User: How does this starting minibinder sit on its target, a phage tail assembly protein?

Target: MALEKFHFEASDGTTLDVHYMMDKLSYKKMRKIRKDYLGDSEAQGDALLEAALDKDELNKVENLSMRDFNAFMSGWSESEDVELGESSK

Starting design: MSEKEKLLKELSDLLDEMHEKAEKLGPDASIVAQALEMKIQVVLFLDPSKKSIKKAIKEVQKLIKEYFN

Predicted starting complex, target first:
Amino acid sequence: MALEKFHFEASDGTTLDVHYMMDKLSYKKMRKIRKDYLGDSEAQGDALLEAALDKDELNKVENLSMRDFNAFMSGWSESEDVELGESSK
Amino acid sequence: MSEKEKLLKELSDLLDEMHEKAEKLGPDASIVAQALEMKIQVVLFLDPSKKSIKKAIKEVQKLIKEYFN
Repeated sequence: MALEKFHFEASDGTTLDVHYMMDKLSYKKMRKIRKDYLGDSEAQGDALLEAALDKDELNKVENLSMRDFNAFMSGWSESEDVELGESSK
Repeated sequence: MSEKEKLLKELSDLLDEMHEKAEKLGPDASIVAQALEMKIQVVLFLDPSKKSIKKAIKEVQKLIKEYFN
């Protein structure tokens, strides 16, 4: 069980501990999201989040401020694990 | 079809081509292709501008031409 998770703490104190996107999204699922929603920012974002997060995680992300949401998405998509989590951000 | 929609269609077709070529080259190339597409989808989700779409097209074309040819 690989188990390294992306740890994120929002400015309002919300914490998220989620698997990295590369560990949750298969090529097949990424292609389906692209075919269905590429260019429809809201729908694409919803599809990416729903594919990689469970319901509790999704609820936390959906309630983040836009600043915290952008920070979460950037860190989450860059595959920053514990060995690399202190490098750049 | 708008220019943005044409660019998105072009990008989508290039991504299909990228993955097809990567599969012929092997699993290491497929991983690189998957990582690039993930970054592109996140970038376009966060900034769906024509500029971002054009940049993504160039990055995929560069990968295909220089590494997957």

Reply: It uses its first two helices. Helix 1 faces a basic patch, where binder Asp16 forms salt bridges with target Arg31, Arg34 and Lys35. Helix 2 lays Met38, Val42, Phe45 and Leu46 along a largely nonpolar surface that includes target Met21, Met22, Met30 and Met73. All structures and binding outcomes here are computed predictions, not measurements.

User: The first step is S12E. Binder Ser12, in helix 1, hydrogen-bonds to target Arg34. Is predicted binding lower or higher afterward?

Reply: Lower, so the starting design remains the current lead. The variant cannot be placed reliably, leaving its contacts unknown. An acid seems a natural partner for arginine, but glutamate may be too long here.

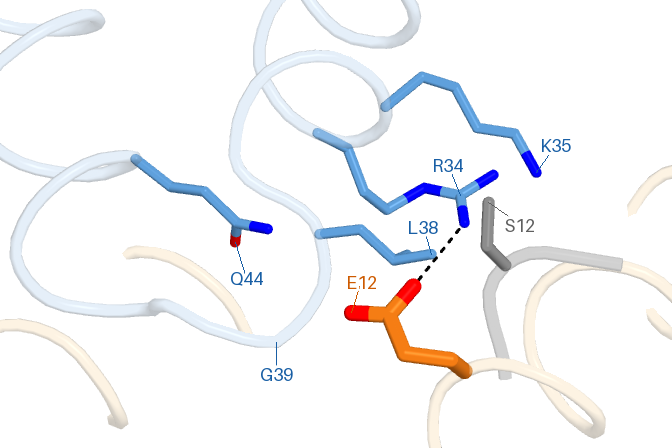
S12E near target Arg34 and Lys35, with the old side chain gray, the new one orange and target residues blue. In every panel, a dashed line is a polar contact in that particular model; only those that persist from model to model count as bonds in the text.

User: Binder Gln41, in helix 2, hydrogen-bonds to target Gln44 and the backbone of target Met30. Does modelled binding survive Q41M intact?

Reply: Yes, intact, though with no clear gain the edit is set aside. Methionine rests against target Met30, Arg34, Gln44 and Leu48, so packing probably makes up for the lost hydrogen bonds.

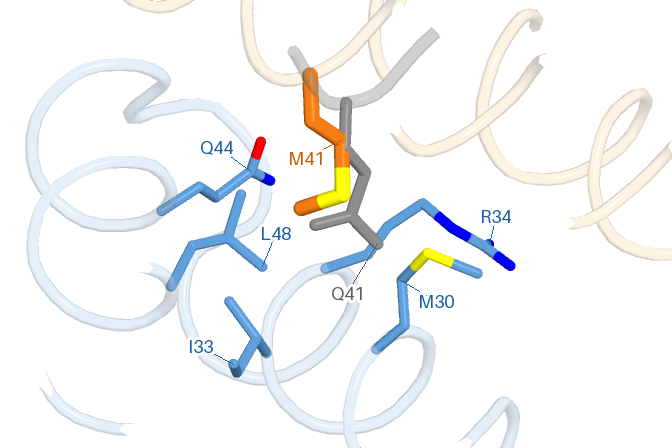
Q41M among target Met30, Arg34, Gln44 and Leu48.

User: Binder Gln34 lies against target Tyr27 and Met30. Is the Q34I variant predicted to hold on as well as before?

Reply: Yes, just as well. Isoleucine keeps those neighbors and adds target Met22, apparently to little benefit. The current lead stays.

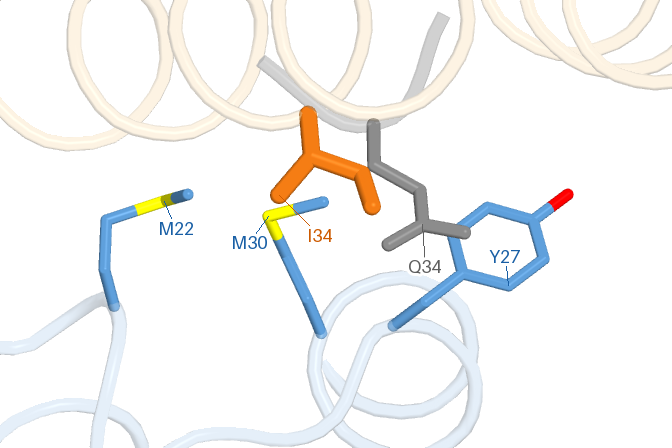
Q34I beside target Met22, Tyr27 and Met30.

User: Binder Glu37, in helix 2, forms a salt bridge with target Arg34. Is computed binding enhanced by E37K?

Reply: No, greatly diminished, and no dependable bound arrangement emerges. Lysine likely replaces attraction to the arginine with repulsion.

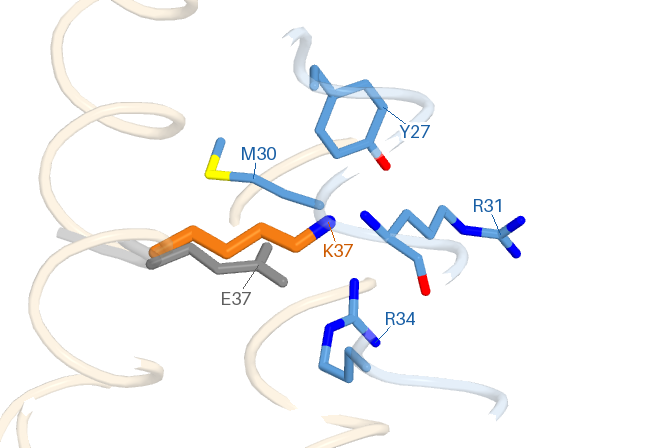
E37K laid onto the earlier design's pose, near target Arg31 and Arg34.

User: Next is Q41M/F45A/Y67N. Binder Gln41 has its hydrogen bonds, Phe45 touches target Gly45, Phe69 and Met73, and binder Tyr67, in helix 3, has no steady contact. Is predicted binding lower or higher?

Reply: Higher, and this becomes the current lead. Binder Met41 nestles among target Met30, Ile33, Arg34, Gln44 and Leu48. Binder Ala45 only grazes the target, and Asn67 has no regular partner. Since Q41M alone is neutral, the other edits or the combination presumably matter, but the contacts do not show how.

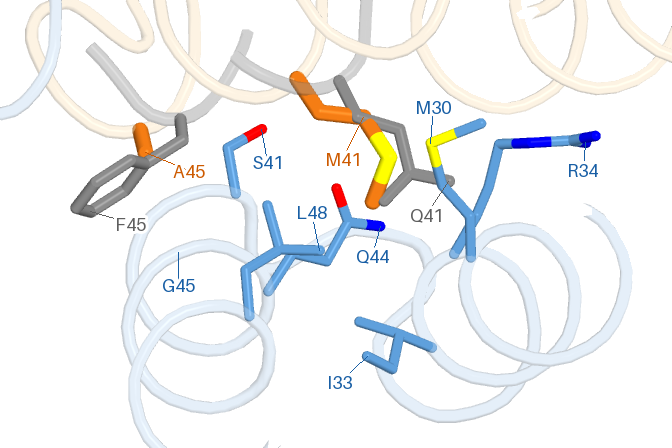
Q41M/F45A near target Met30, Gln44, Gly45 and Leu48.

User: Binder Ala35 now touches target Met22 and Val82, binder Glu37 pairs with target Arg34, and binder Ala45 skims the surface. Does modelled binding survive A35L/E37D/A45K intact?

Reply: No, it weakens. Binder Lys45 gains a salt bridge to target Asp46, but binder Leu35 loses target Val82, and binder Asp37 no longer pairs with target Arg34. The shorter acid may fall short, though this step cannot isolate that.

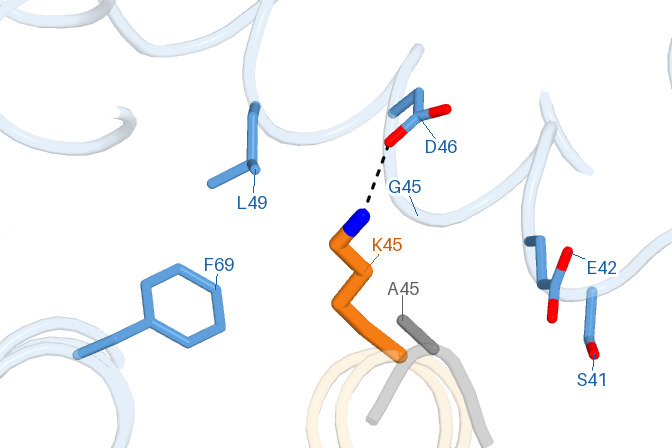
A45K near target Gly45, Asp46 and Phe69.

User: Binder Met38 sits among target Met21, Met22 and Met30. Is the M38L variant expected to hold on as well as before?

Reply: Yes, and even better, so M38L joins the current lead. Leucine keeps those methionines and also meets target Leu48. Its branched, less flexible side chain probably fits this hydrophobic pocket more snugly.

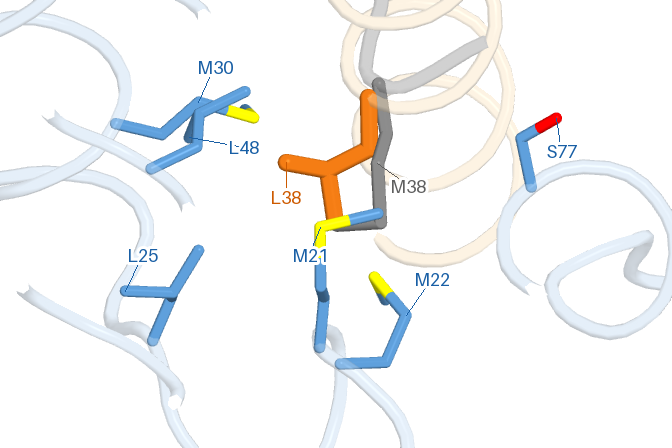
M38L among target Met21, Met22, Met30 and Leu48.

User: L38F/A45H/N67R changes that leucine, the lightly engaged Ala45 and the unengaged Asn67 of the binder. Is predicted binding enhanced?

Reply: No, diminished. Binder Phe38 trades target Met22 and Met30 for Trp76, Ser77 and Glu80. Binder His45 touches target Gly45 and Phe69, while binder Arg67 finds no steady partner. The phenyl ring may be too bulky for the pocket, although the other edits could contribute.

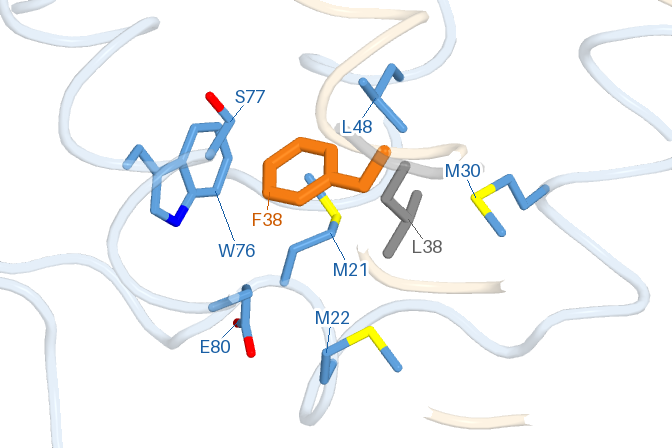
L38F with target Met21, Met22, Met30 and Trp76.

User: Binder Glu37 leans on target Met30 while pairing with target Arg34. Is computed binding lower or higher after E37Y?

Reply: Much lower, with no trustworthy placement. Tyrosine is large and uncharged, so it presumably forfeits the salt bridge and may crowd the site.

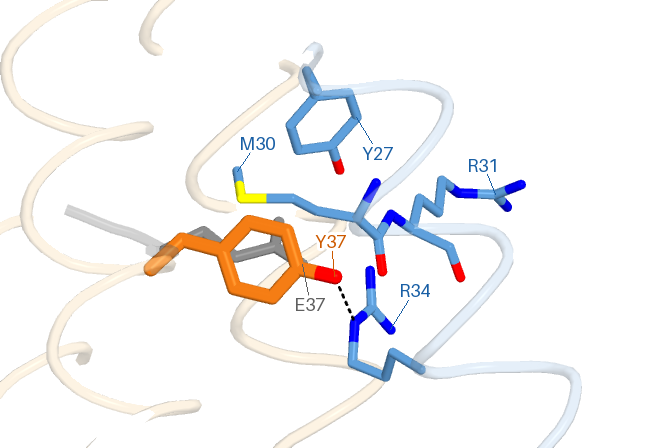
E37Y near target Tyr27, Met30 and Arg34.

User: Binder Ser12 still hydrogen-bonds to target Arg34, while binder Ala45 and Asn67 make little or no contact. Does modelled binding survive S12Q/A45Q/N67L intact?

Reply: No, it weakens sharply. Binder Gln12 still hydrogen-bonds to target Arg34 and reaches target Leu38, but the backbone hydrogen bond is gone. Binder Gln45 meets target Gly45, and binder Leu67 stays unengaged. Together with S12E, this hints that long side chains suit position 12 poorly, without proving it.

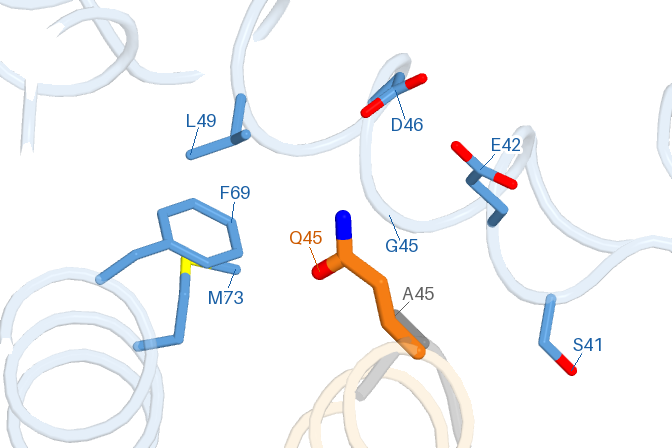
A45Q near target Glu42, Gly45 and Phe69.

User: Binder Asp16 pairs with target Arg31, Arg34 and Lys35. Is the D16E variant predicted to hold on as well as before?

Reply: No, it holds on less well. Glutamate keeps the same salt bridges and adds packing against target Arg31 and Lys35, so the contacts do not explain the drop. A longer, more flexible side chain may cost more to fix in place.

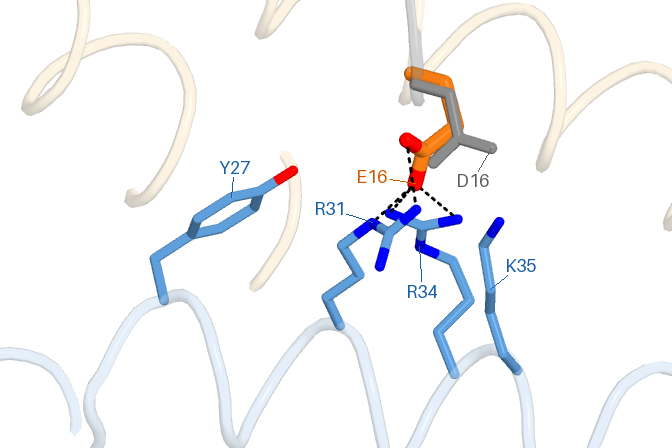
D16E facing target Arg31, Arg34 and Lys35.

User: Binder Val42, in helix 2, contacts target Met21, Met73 and Ser77. Is computed binding enhanced by V42H?

Reply: No, greatly diminished. Histidine retains only target Met73. A larger, polar ring probably cannot settle into the mostly nonpolar space that valine fills.

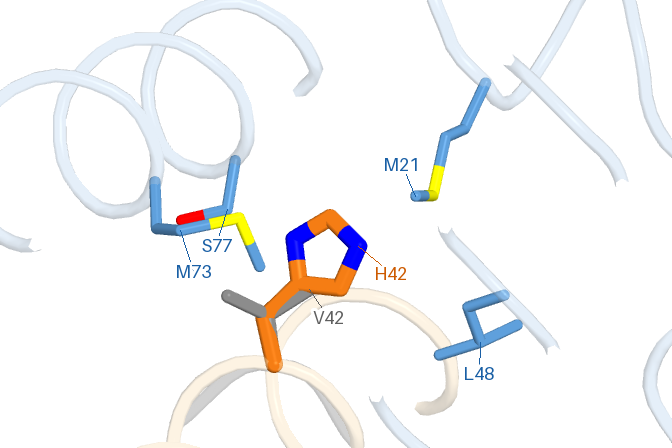
V42H among target Met21, Met73 and Ser77.

User: Binder His19 rests on target Tyr27, binder Glu37 has its salt bridge, and binder Ala45 brushes the surface. Is predicted binding lower or higher after H19Y/E37R/A45S?

Reply: Far lower, and the complex is too uncertain for its contacts to be read. A positive charge facing target Arg34 is the likely culprit, by analogy with E37K, though the edits are not separated.

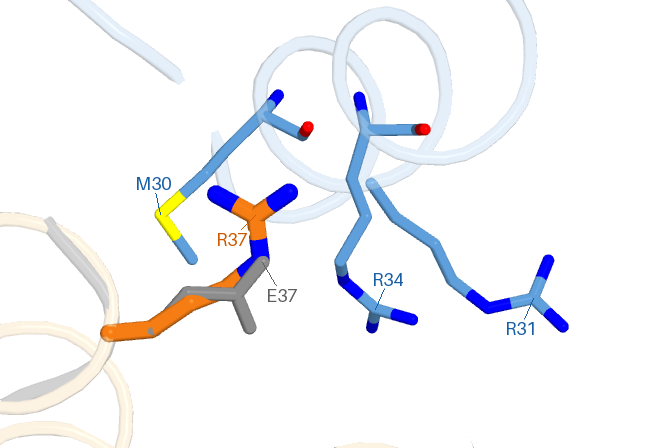
E37R laid onto the earlier design's pose, near target Met30, Arg31 and Arg34.

User: Binder Leu8, early in helix 1, touches Gly39 in a target loop. Does modelled binding survive L8H intact?

Reply: Yes, and it improves greatly, making this the current lead. Histidine touches the same glycine. Elsewhere, binder Leu44 gains a backbone hydrogen bond to target Ser41, and binder Met41 loses target Ile33. A more polar residue may suit this edge of the interface, but such small shifts hardly explain so large a gain.

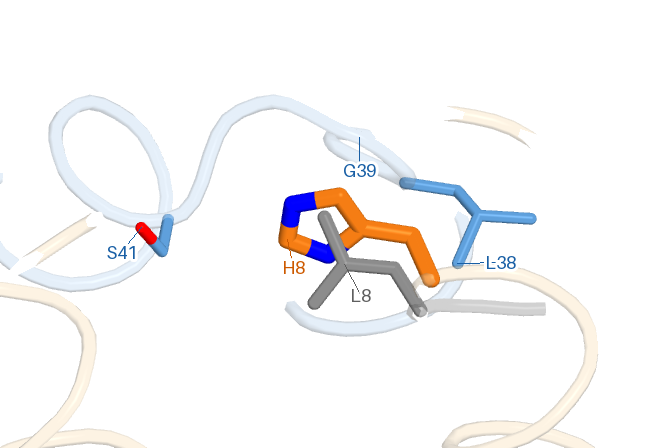
L8H beside target Leu38, Gly39 and Ser41.

User: Binder Ser12 now hydrogen-bonds to target Arg34 and Lys35. Is the S12D variant expected to hold on as well as before?

Reply: Yes, just as well, and the current lead keeps serine. Aspartate forms salt bridges with both and preserves the backbone hydrogen bond to target Arg34, though binder Leu44 loses its bond to target Ser41. This suggests that glutamate's earlier trouble lies in length more than charge.

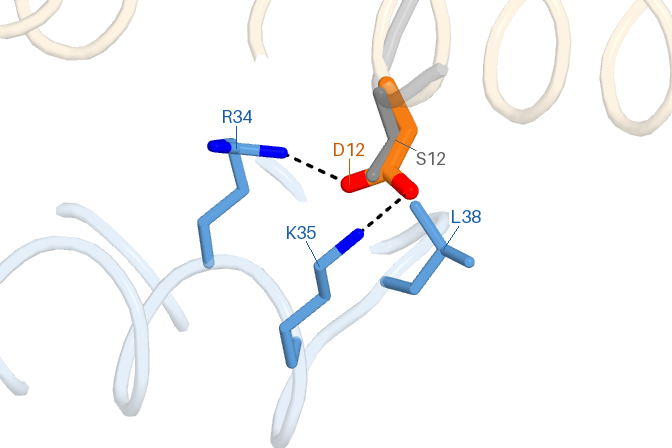
S12D beside target Arg34, Lys35 and Leu38.

User: Binder His19 touches target Tyr27, binder Met41 lies against target Met30, Arg34, Gln44 and Leu48, and binder Asn67 grazes the target's C-terminus. Is predicted binding enhanced by H19Y/M41Q/N67Y?

Reply: No, greatly diminished. Binder Tyr19 keeps target Tyr27, binder Gln41 hydrogen-bonds to target Met30 and Gln44, and binder Tyr67 makes scant contact. Binder Leu38, Lys39 and Leu44 lose their links to target Leu48, Glu78 and Ser41, respectively. Helix 2 may seat less well, but no single edit can be blamed, especially as glutamine and methionine perform alike in the starting design.

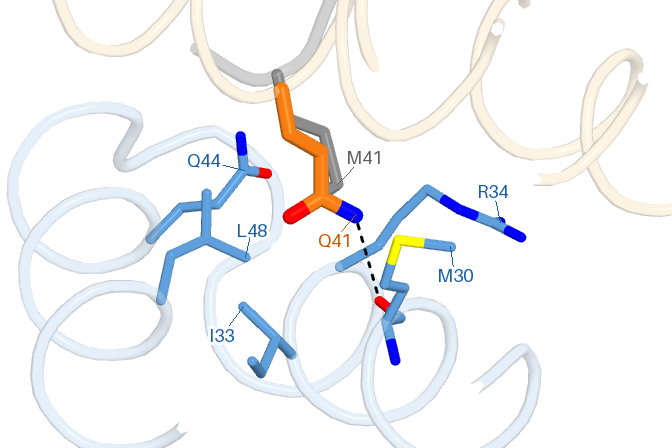
M41Q among target Met30, Arg34, Gln44 and Leu48.

User: Binder Leu25 has no steady contact, Glu37 pairs with target Arg34, and binder Leu44 has its backbone bond to target Ser41. Is computed binding lower or higher after L25K/E37T/L44G?

Reply: Lower. Binder Lys25 stays unengaged and Gly44 keeps the backbone bond, while Thr37 touches target Met30 without the salt bridge. That loss is a plausible cause, though glycine may also loosen the helix.

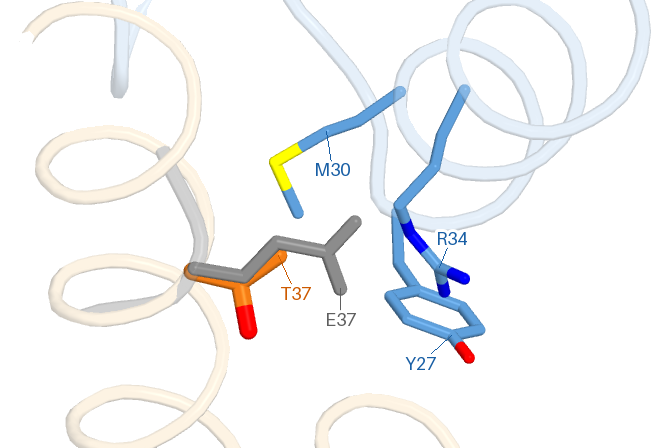
E37T near target Tyr27, Met30 and Arg34.

User: Which design comes out best overall?

Reply: The one carrying L8H/M38L/Q41M/F45A/Y67N, which has a confidently modelled interface and is predicted to bind far better than the start.

Final design: MSEKEKLHKELSDLLDEMHEKAEKLGPDASIVAQALELKIMVVLALDPSKKSIKKAIKEVQKLIKENFN

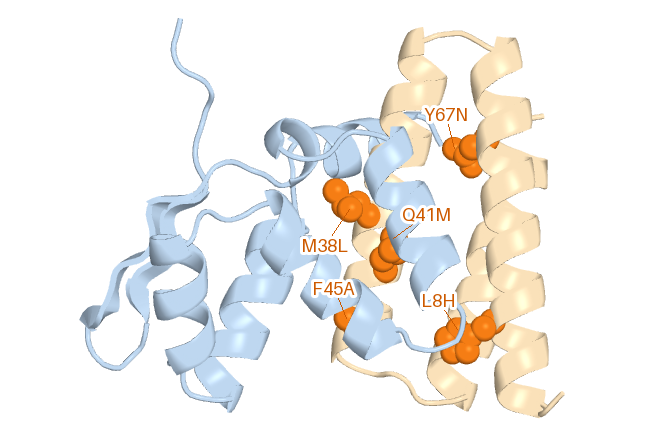
The whole final complex, with the target pale blue, the binder pale orange and side chains that differ from the start as orange spheres.

User: What does this target want from a binder?

Reply: The predictions favor acids of particular lengths facing the basic patch around target Arg34: aspartate at binder position 16 and glutamate at 37. Nearby, they favor a short serine or aspartate at binder position 12, and histidine over leucine at 8.

Against the target's methionine-rich surface, they favor compact hydrophobic side chains on binder helix 2, with leucine at 38 and valine at 42. Methionine at 41, alanine at 45 and asparagine at 67 show a benefit as a set.

They argue against a positive or aromatic residue at binder position 37, glutamate at 12 or 16, and histidine at 42. Less certainly, because the evidence comes from combined edits, they also disfavor a shorter side chain at 37 or a bulky ring at 38.